# Substitutions in a minibinder for a site-specific integrase

Our target is a site-specific integrase from Bacillota, or possibly one domain of it: MQIETFVKDFEEFLIKEGKMQKTIISYTGDVKMFLEFLNSKGVTFDGNLTRFYITAYKEHLIKENYTISTINKKINSLHSFNQY

Our starting design is a minibinder of 71 residues: SLSKKEVERYFKLGERYLKKAEKTLDPKYLQKAAKYYIKVMKYASKPIREEIARKLDKAAVKVLLSKPPAN

The two are predicted to dock like this:
Amino acid sequence: MQIETFVKDFEEFLIKEGKMQKTIISYTGDVKMFLEFLNSKGVTFDGNLTRFYITAYKEHLIKENYTISTINKKINSLHSFNQY
Amino acid sequence: SLSKKEVERYFKLGERYLKKAEKTLDPKYLQKAAKYYIKVMKYASKPIREEIARKLDKAAVKVLLSKPPAN
């Protein structure tokens, strides 16, 4: 499964929802980084297990010493991706 | 819908692959475990669904953060 396909599908959803361009760029960028993380760990994402992958990604961000506010922002983007 | 016997079989398969995922740290087995557990969760009681989710969360952290990806 290609990362670009998932990111593009989510982008189109956000456009249809009337989100501001700044929000769309921020959310899709966070999703792209998440999917790149999964690829780096040997996971071929297929749309399943998103919640559990997000849990692991959150722990990764904590270990990389991201601020709480940055982590929360990124995780909120991913919850939107998981729910759409 | 699944029979009680089929649900029990998928639960046992989920447990077997989850243990294998944690032993091998190979995300392939995490994905197999979740495949079977997802089928069970539609029919499981709330406490069982919560236990499965907790096991999958723990396993995902262990498998994805303990071992670098293959080259």

The site is mostly helical, built around target R51, F52, Y53, T55 and A56, with an adjoining loop that carries V43, D46, N48 and L49. From the binder's second helix, P27, Q31 and A34 meet that loop. From its third helix, L56 and A60 lie against target F52, D57 forms a salt bridge with target R51, and V61, L64 and L65 continue along the helical surface.

All the structures and binding outcomes here are computational estimates, and none has been measured. Each variant is made from the best design so far, which we call the working design.

1. For Q31Y+K35R, the predicted binding outcome is a large gain over the starting design. Binder Q31 touches target L49 and hydrogen-bonds to target Y53. The tyrosine keeps the leucine contact, lies against target D46, and hydrogen-bonds to target D46 and N48 instead. The arginine also bonds to target N48, where the lysine has no steady partner. A fuller hold on this polar loop probably explains the gain, though we cannot divide the credit. Both substitutions enter the working design.

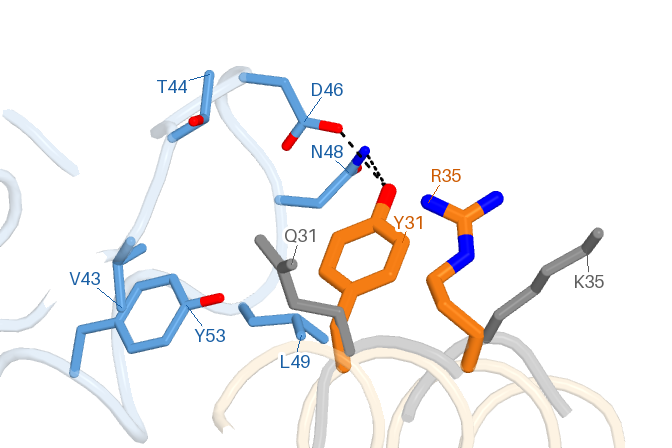
Q31Y+K35R, with old side chains in gray, new ones in orange, and target V43, T44, D46, N48, L49 and Y53 in blue. Only one of the repeated predictions is pictured each time, with dashes for its possible hydrogen bonds; only those that persist from model to model count as bonds in the text.

2. When A53W+A60V is modeled, the complex is greatly destabilized. The tryptophan rests on target R51, which alanine only grazes, and the valine reaches beyond target F52 to T55 and A56. Meanwhile, binder V61 loses target T55. The added bulk may disturb the seating of the third helix, and we keep neither substitution.

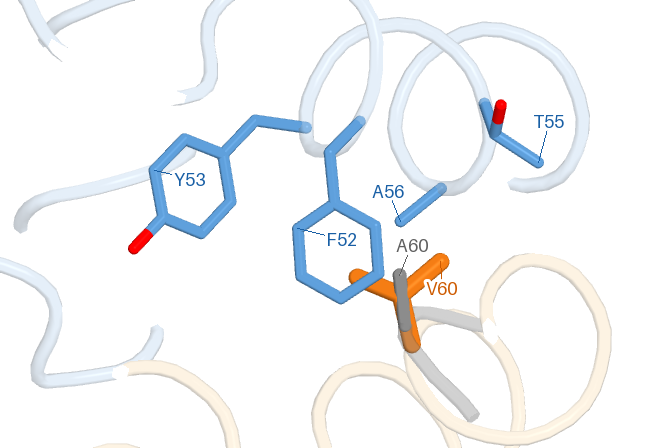
A60V beside target F52, Y53, T55 and A56.

3. With K20L, predicted binding stays put. This position is in the binder's first helix, and neither lysine nor leucine makes lasting contact with the target, which probably explains why removing the charge matters little. The working design is unchanged.

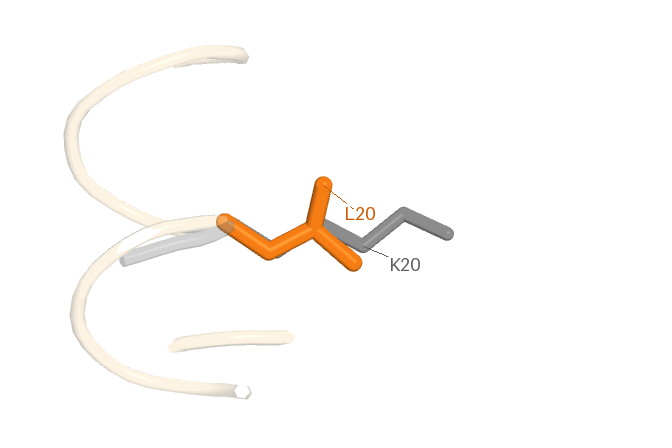
K20L, with no target residue near enough to draw.

4. Against the working design, A34V+D57Y+L64D loses heavily on predicted affinity. The binder adopts a different pose, with position 34 moving from target L49 to F52 and Y53. Position 57 gives up its salt bridge and lies against target N48, while position 64 leaves target Y53 and A56 to pair with target R51. Relocating the negative charge may encourage this rearrangement. We set the variant aside.

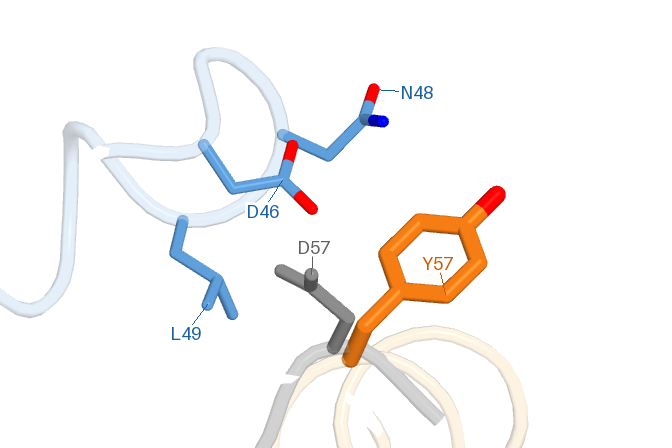
D57Y near target D46, N48 and L49, with the old binder laid onto the new pose.

5. In the model, L56M+L64I renders the binder much less sticky toward the target. Methionine still meets target F52, and isoleucine keeps target Y53 and A56 while adding F37 and K41. However, binder Y31 loses its packing against target D46 and its hydrogen bond to target N48. Changes of shape on one helix may thus loosen the other, even when hydrophobicity is preserved. Both leucines stay.

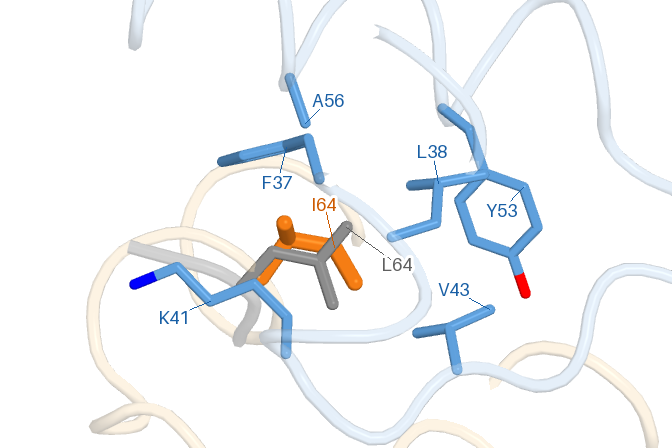
L64I among target F37, L38, K41, V43, Y53 and A56.

6. With A60F in place, computed binding is about the same as for the working design. The ring keeps alanine's contact with target F52 and adds Y53. In exchange, binder D57 loses its hydrogen bond to target T55, and binder V61 shifts from target T55 to A56. These effects may cancel, and we retain alanine.

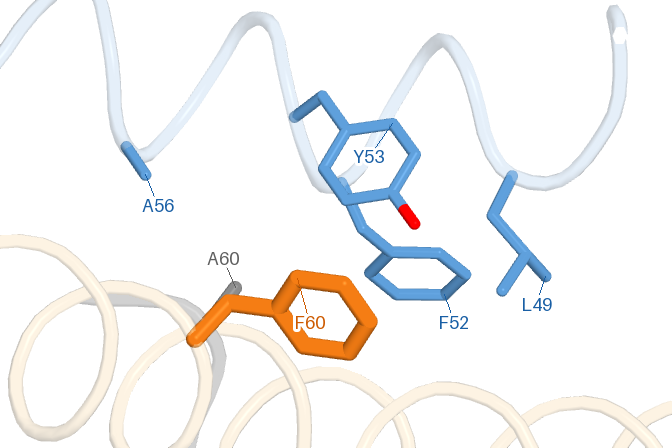
A60F with target L49, F52, Y53 and A56.

7. For A53L, the predicted outcome is a gain over the working design. Alanine at this third-helix position scarcely reaches target R51 and F52, whereas leucine settles against both. It plausibly covers the aromatic ring and the nonpolar stretch of the arginine side chain. We carry A53L forward.

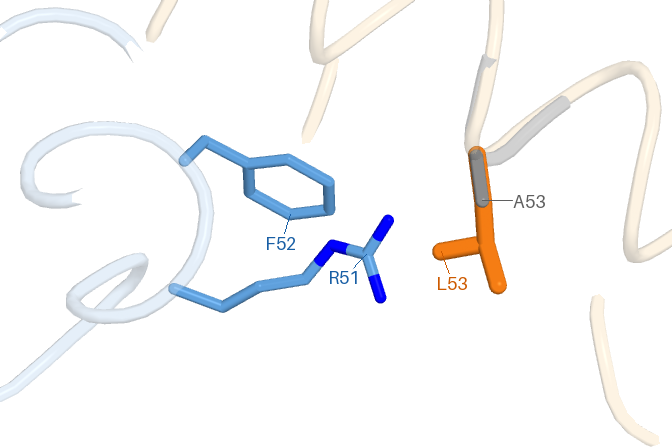
A53L beside target R51 and F52.

8. When Y31R+L53F+D57Q is modeled, the complex is strongly destabilized. Arginine only brushes the target loop to which tyrosine hydrogen-bonds. Phenylalanine preserves the contacts with target R51 and F52, but glutamine merely touches target T55, without aspartate's salt bridge or hydrogen bond. Weakened polar attachments on both helices are the likely cause, and the working design stands.

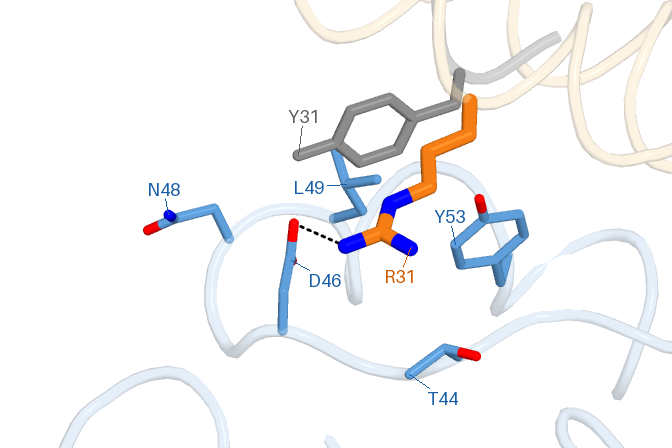
Y31R with target T44, D46, N48, L49 and Y53.

9. With A34I+L53A+L56V, predicted binding goes down sharply. Position 34 trades target L49 for F52 and Y53, position 53 lets go of target R51 and F52, and valine at 56 still reaches target F52. Binder Y31 also loses its bond to target N48. Undoing A53L probably contributes, although the other substitutions may share the cost. We keep none of them.

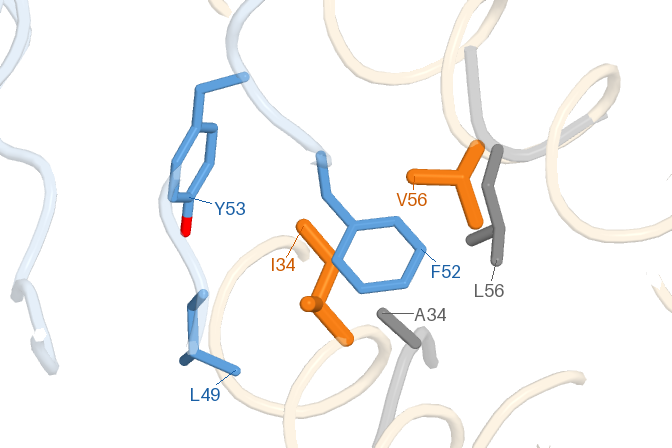
A34I+L56V near target L49, F52 and Y53.

10. Against the working design, K20L+A34G+I48L wins on predicted affinity. Binder positions 20 and 48 have no steady target contact before or after, and glycine touches target L49 less than alanine does. Yet binder P27, R35 and I38 gain packing against target G42, N48 and L49, respectively. Removing a methyl group may let the second helix settle closer, but this variant does not isolate that effect. All three substitutions join the working design.

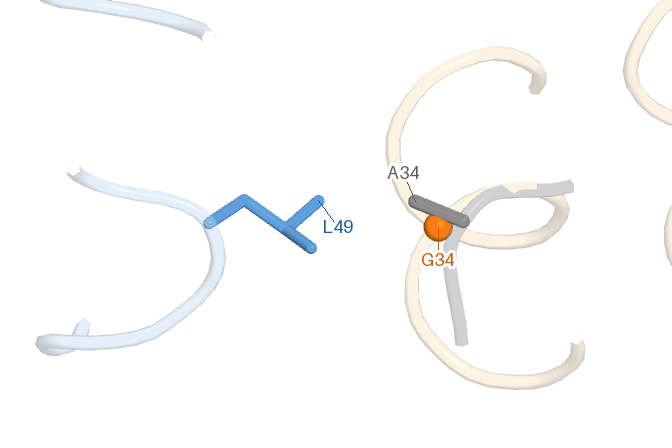
A34G beside target L49.

11. A70Y leaves the modeled binder about as sticky as before. The position lies in a loop near the binder's end, where neither alanine nor tyrosine holds a contact with the target. The ring appears to have nothing to engage, so we keep alanine.

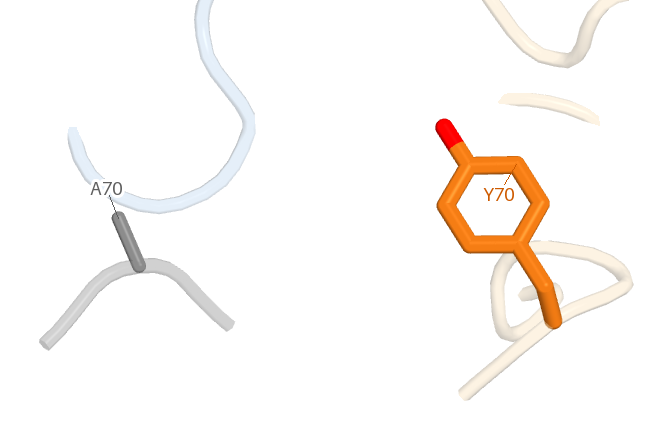
A70Y, with the old binder laid onto the new pose and no target residue close enough to draw.

12. With P27E+D57I+L64E in place, predicted binding is far weaker than for the working design. The binder cannot be placed reliably, so we cannot describe new contacts. The variant removes the charge that pairs with target R51. It also puts carboxylates where proline meets target G42 and V43, and where leucine meets target K41, Y53 and A56. Any of these could be costly, and none is retained.

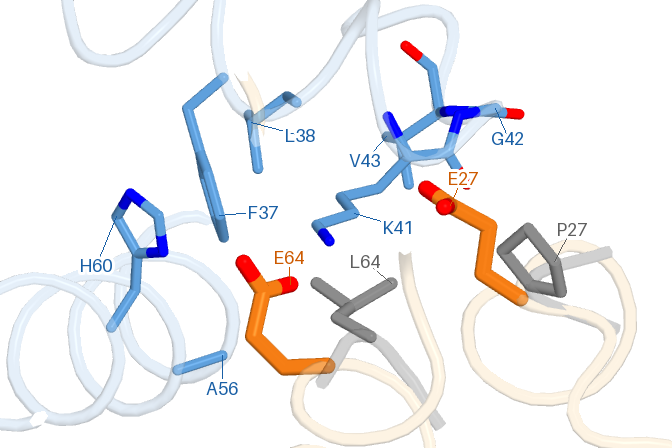
P27E+L64E laid onto the earlier design's pose, with target F37, L38, K41, G42, V43, A56 and H60.

13. For D57S, the predicted outcome is a large loss relative to the working design. Aspartate pairs with target R51, hydrogen-bonds to target T55 and lies against target F52, while the shorter, neutral serine only skims them. Farther away, binder Y31 loses target D46. This single substitution suggests that the aspartate helps position the whole interface, and D57 stays.

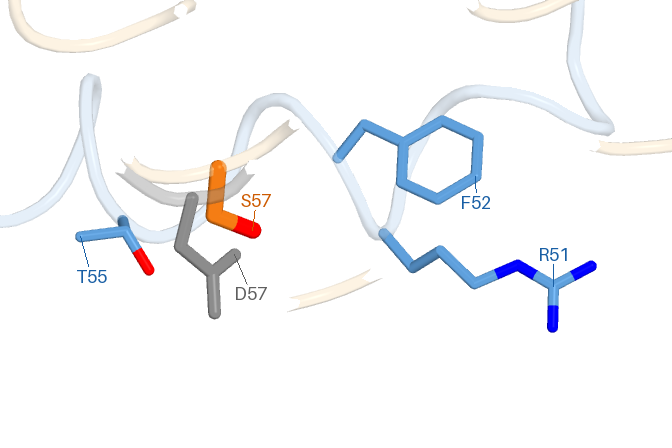
D57S facing target R51, F52 and T55.

14. When R35P is modeled, the complex is destabilized. Arginine's contact with target N48 disappears, binder Y31 loses its hydrogen bond to that same residue, and binder Y31 and I38 both come away from target L49. Proline lacks the backbone hydrogen that helical bonding needs, so it may also distort the second helix. We keep arginine.

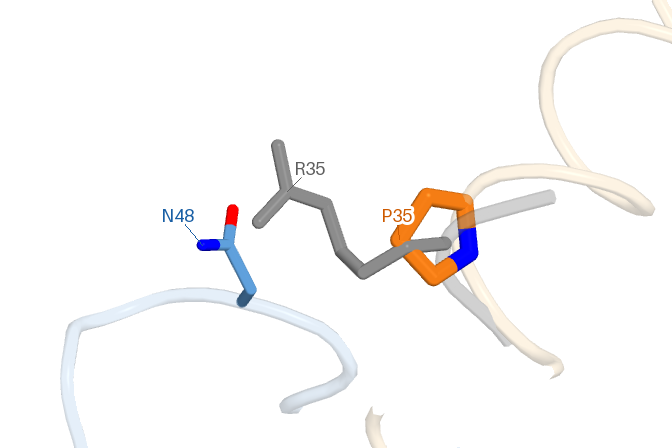
R35P near target N48.

15. With L20F, computed binding holds roughly level. Phenylalanine, like leucine and lysine before it, finds no steady partner on the target from this first-helix position. Leucine remains in the working design.

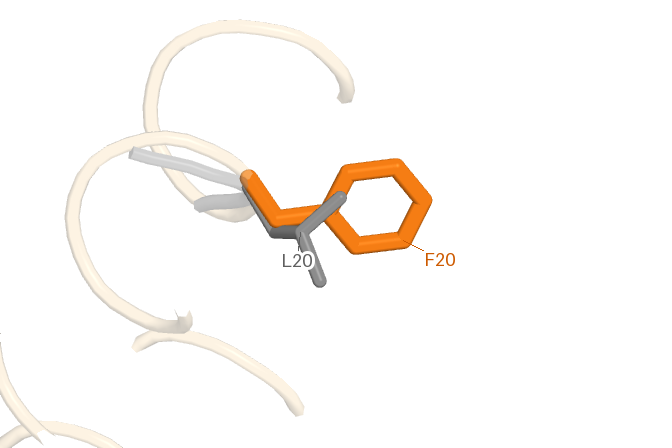
L20F, with no target residue within drawing distance.

16. Against the working design, L56Q loses by a wide margin on predicted affinity. Glutamine still touches target F52, but its polar amide is probably a poorer match for the ring than leucine's hydrocarbon. Contacts shift along the second helix too, with binder P27 losing target V43 and binder Y31 losing target D46. We retain leucine.

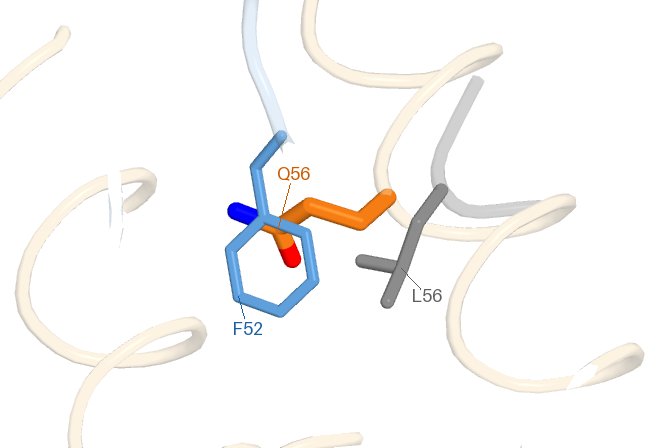
L56Q against target F52.

17. In the model, Y31A+G34A+R35K makes the binder less sticky toward the target. Alanine at 31 cannot supply tyrosine's hydrogen bonds to target D46 and N48, and lysine drops arginine's contact with the latter. Alanine at 34 regains target L49 as binder I38 loses it. The result fits a looser hold on the loop, and we set the variant aside.

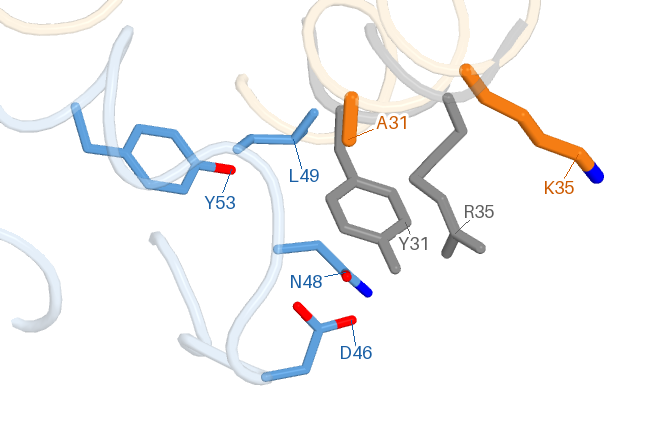
Y31A+R35K with target D46, N48, L49 and Y53.

18. With L30I+D57Q in place, binding is expected to be far weaker than for the working design. Isoleucine rests on target Y53, which leucine only grazes. Glutamine keeps the contacts with target F52 and T55, but replaces the salt bridge with a hydrogen bond to the backbone of target R51. Binder Y31 also loses its bond to target N48, while binder R35 switches to target D46. The missing charge at 57 is a plausible cause, although L30I may contribute. Neither is kept.

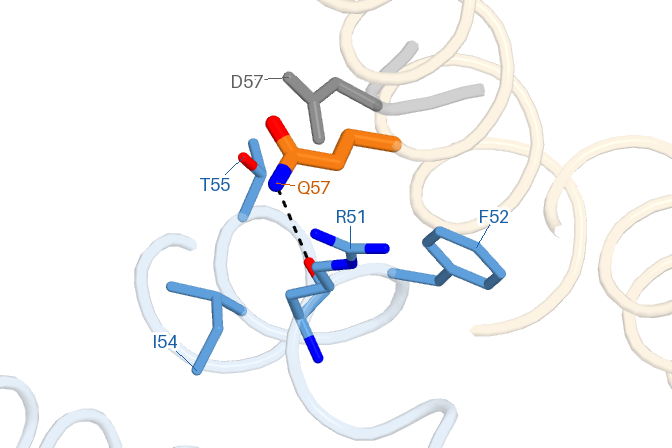
D57Q with target R51, F52, I54 and T55.

The best design overall comes from variant 10. It carries K20L+Q31Y+A34G+K35R+I48L+A53L, has a confidently modeled interface, and is predicted to bind far better than the starting design.

Here is its sequence: SLSKKEVERYFKLGERYLKLAEKTLDPKYLYKAGRYYIKVMKYASKPLREEILRKLDKAAVKVLLSKPPAN

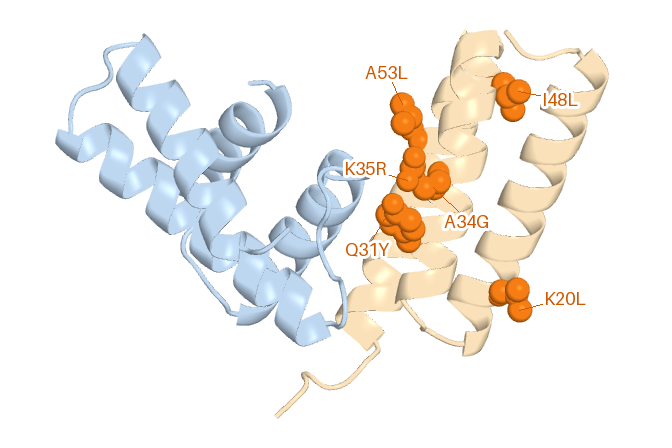
The whole final complex, with the target in pale blue, the binder in pale orange, and side chains that differ from the start as orange spheres.

So what does this target want from a binder? On the binder's third helix, the predictions favor aspartate at 57, engaging target R51 and T55, with leucines at 53 and 56 against target F52. Binder A60, V61, L64 and L65 extend the nonpolar face. Position 60 accepts phenylalanine without benefit, and the case for leucine at 64 rests on combined substitutions.

On the binder's second helix, the predictions favor tyrosine at 31 together with arginine at 35, suited to target D46 and N48, while binder P27 and I38 cover target V43 and L49. A very small residue at 34 appears to suit this arrangement, though that position is never changed alone.

They argue against removing the charge at binder position 57, putting a polar side chain at 56, placing proline at 35, or stripping away the hydrogen bonds to the target loop. Added bulk at positions 20 and 70, away from the interface, does little on its own for predicted binding.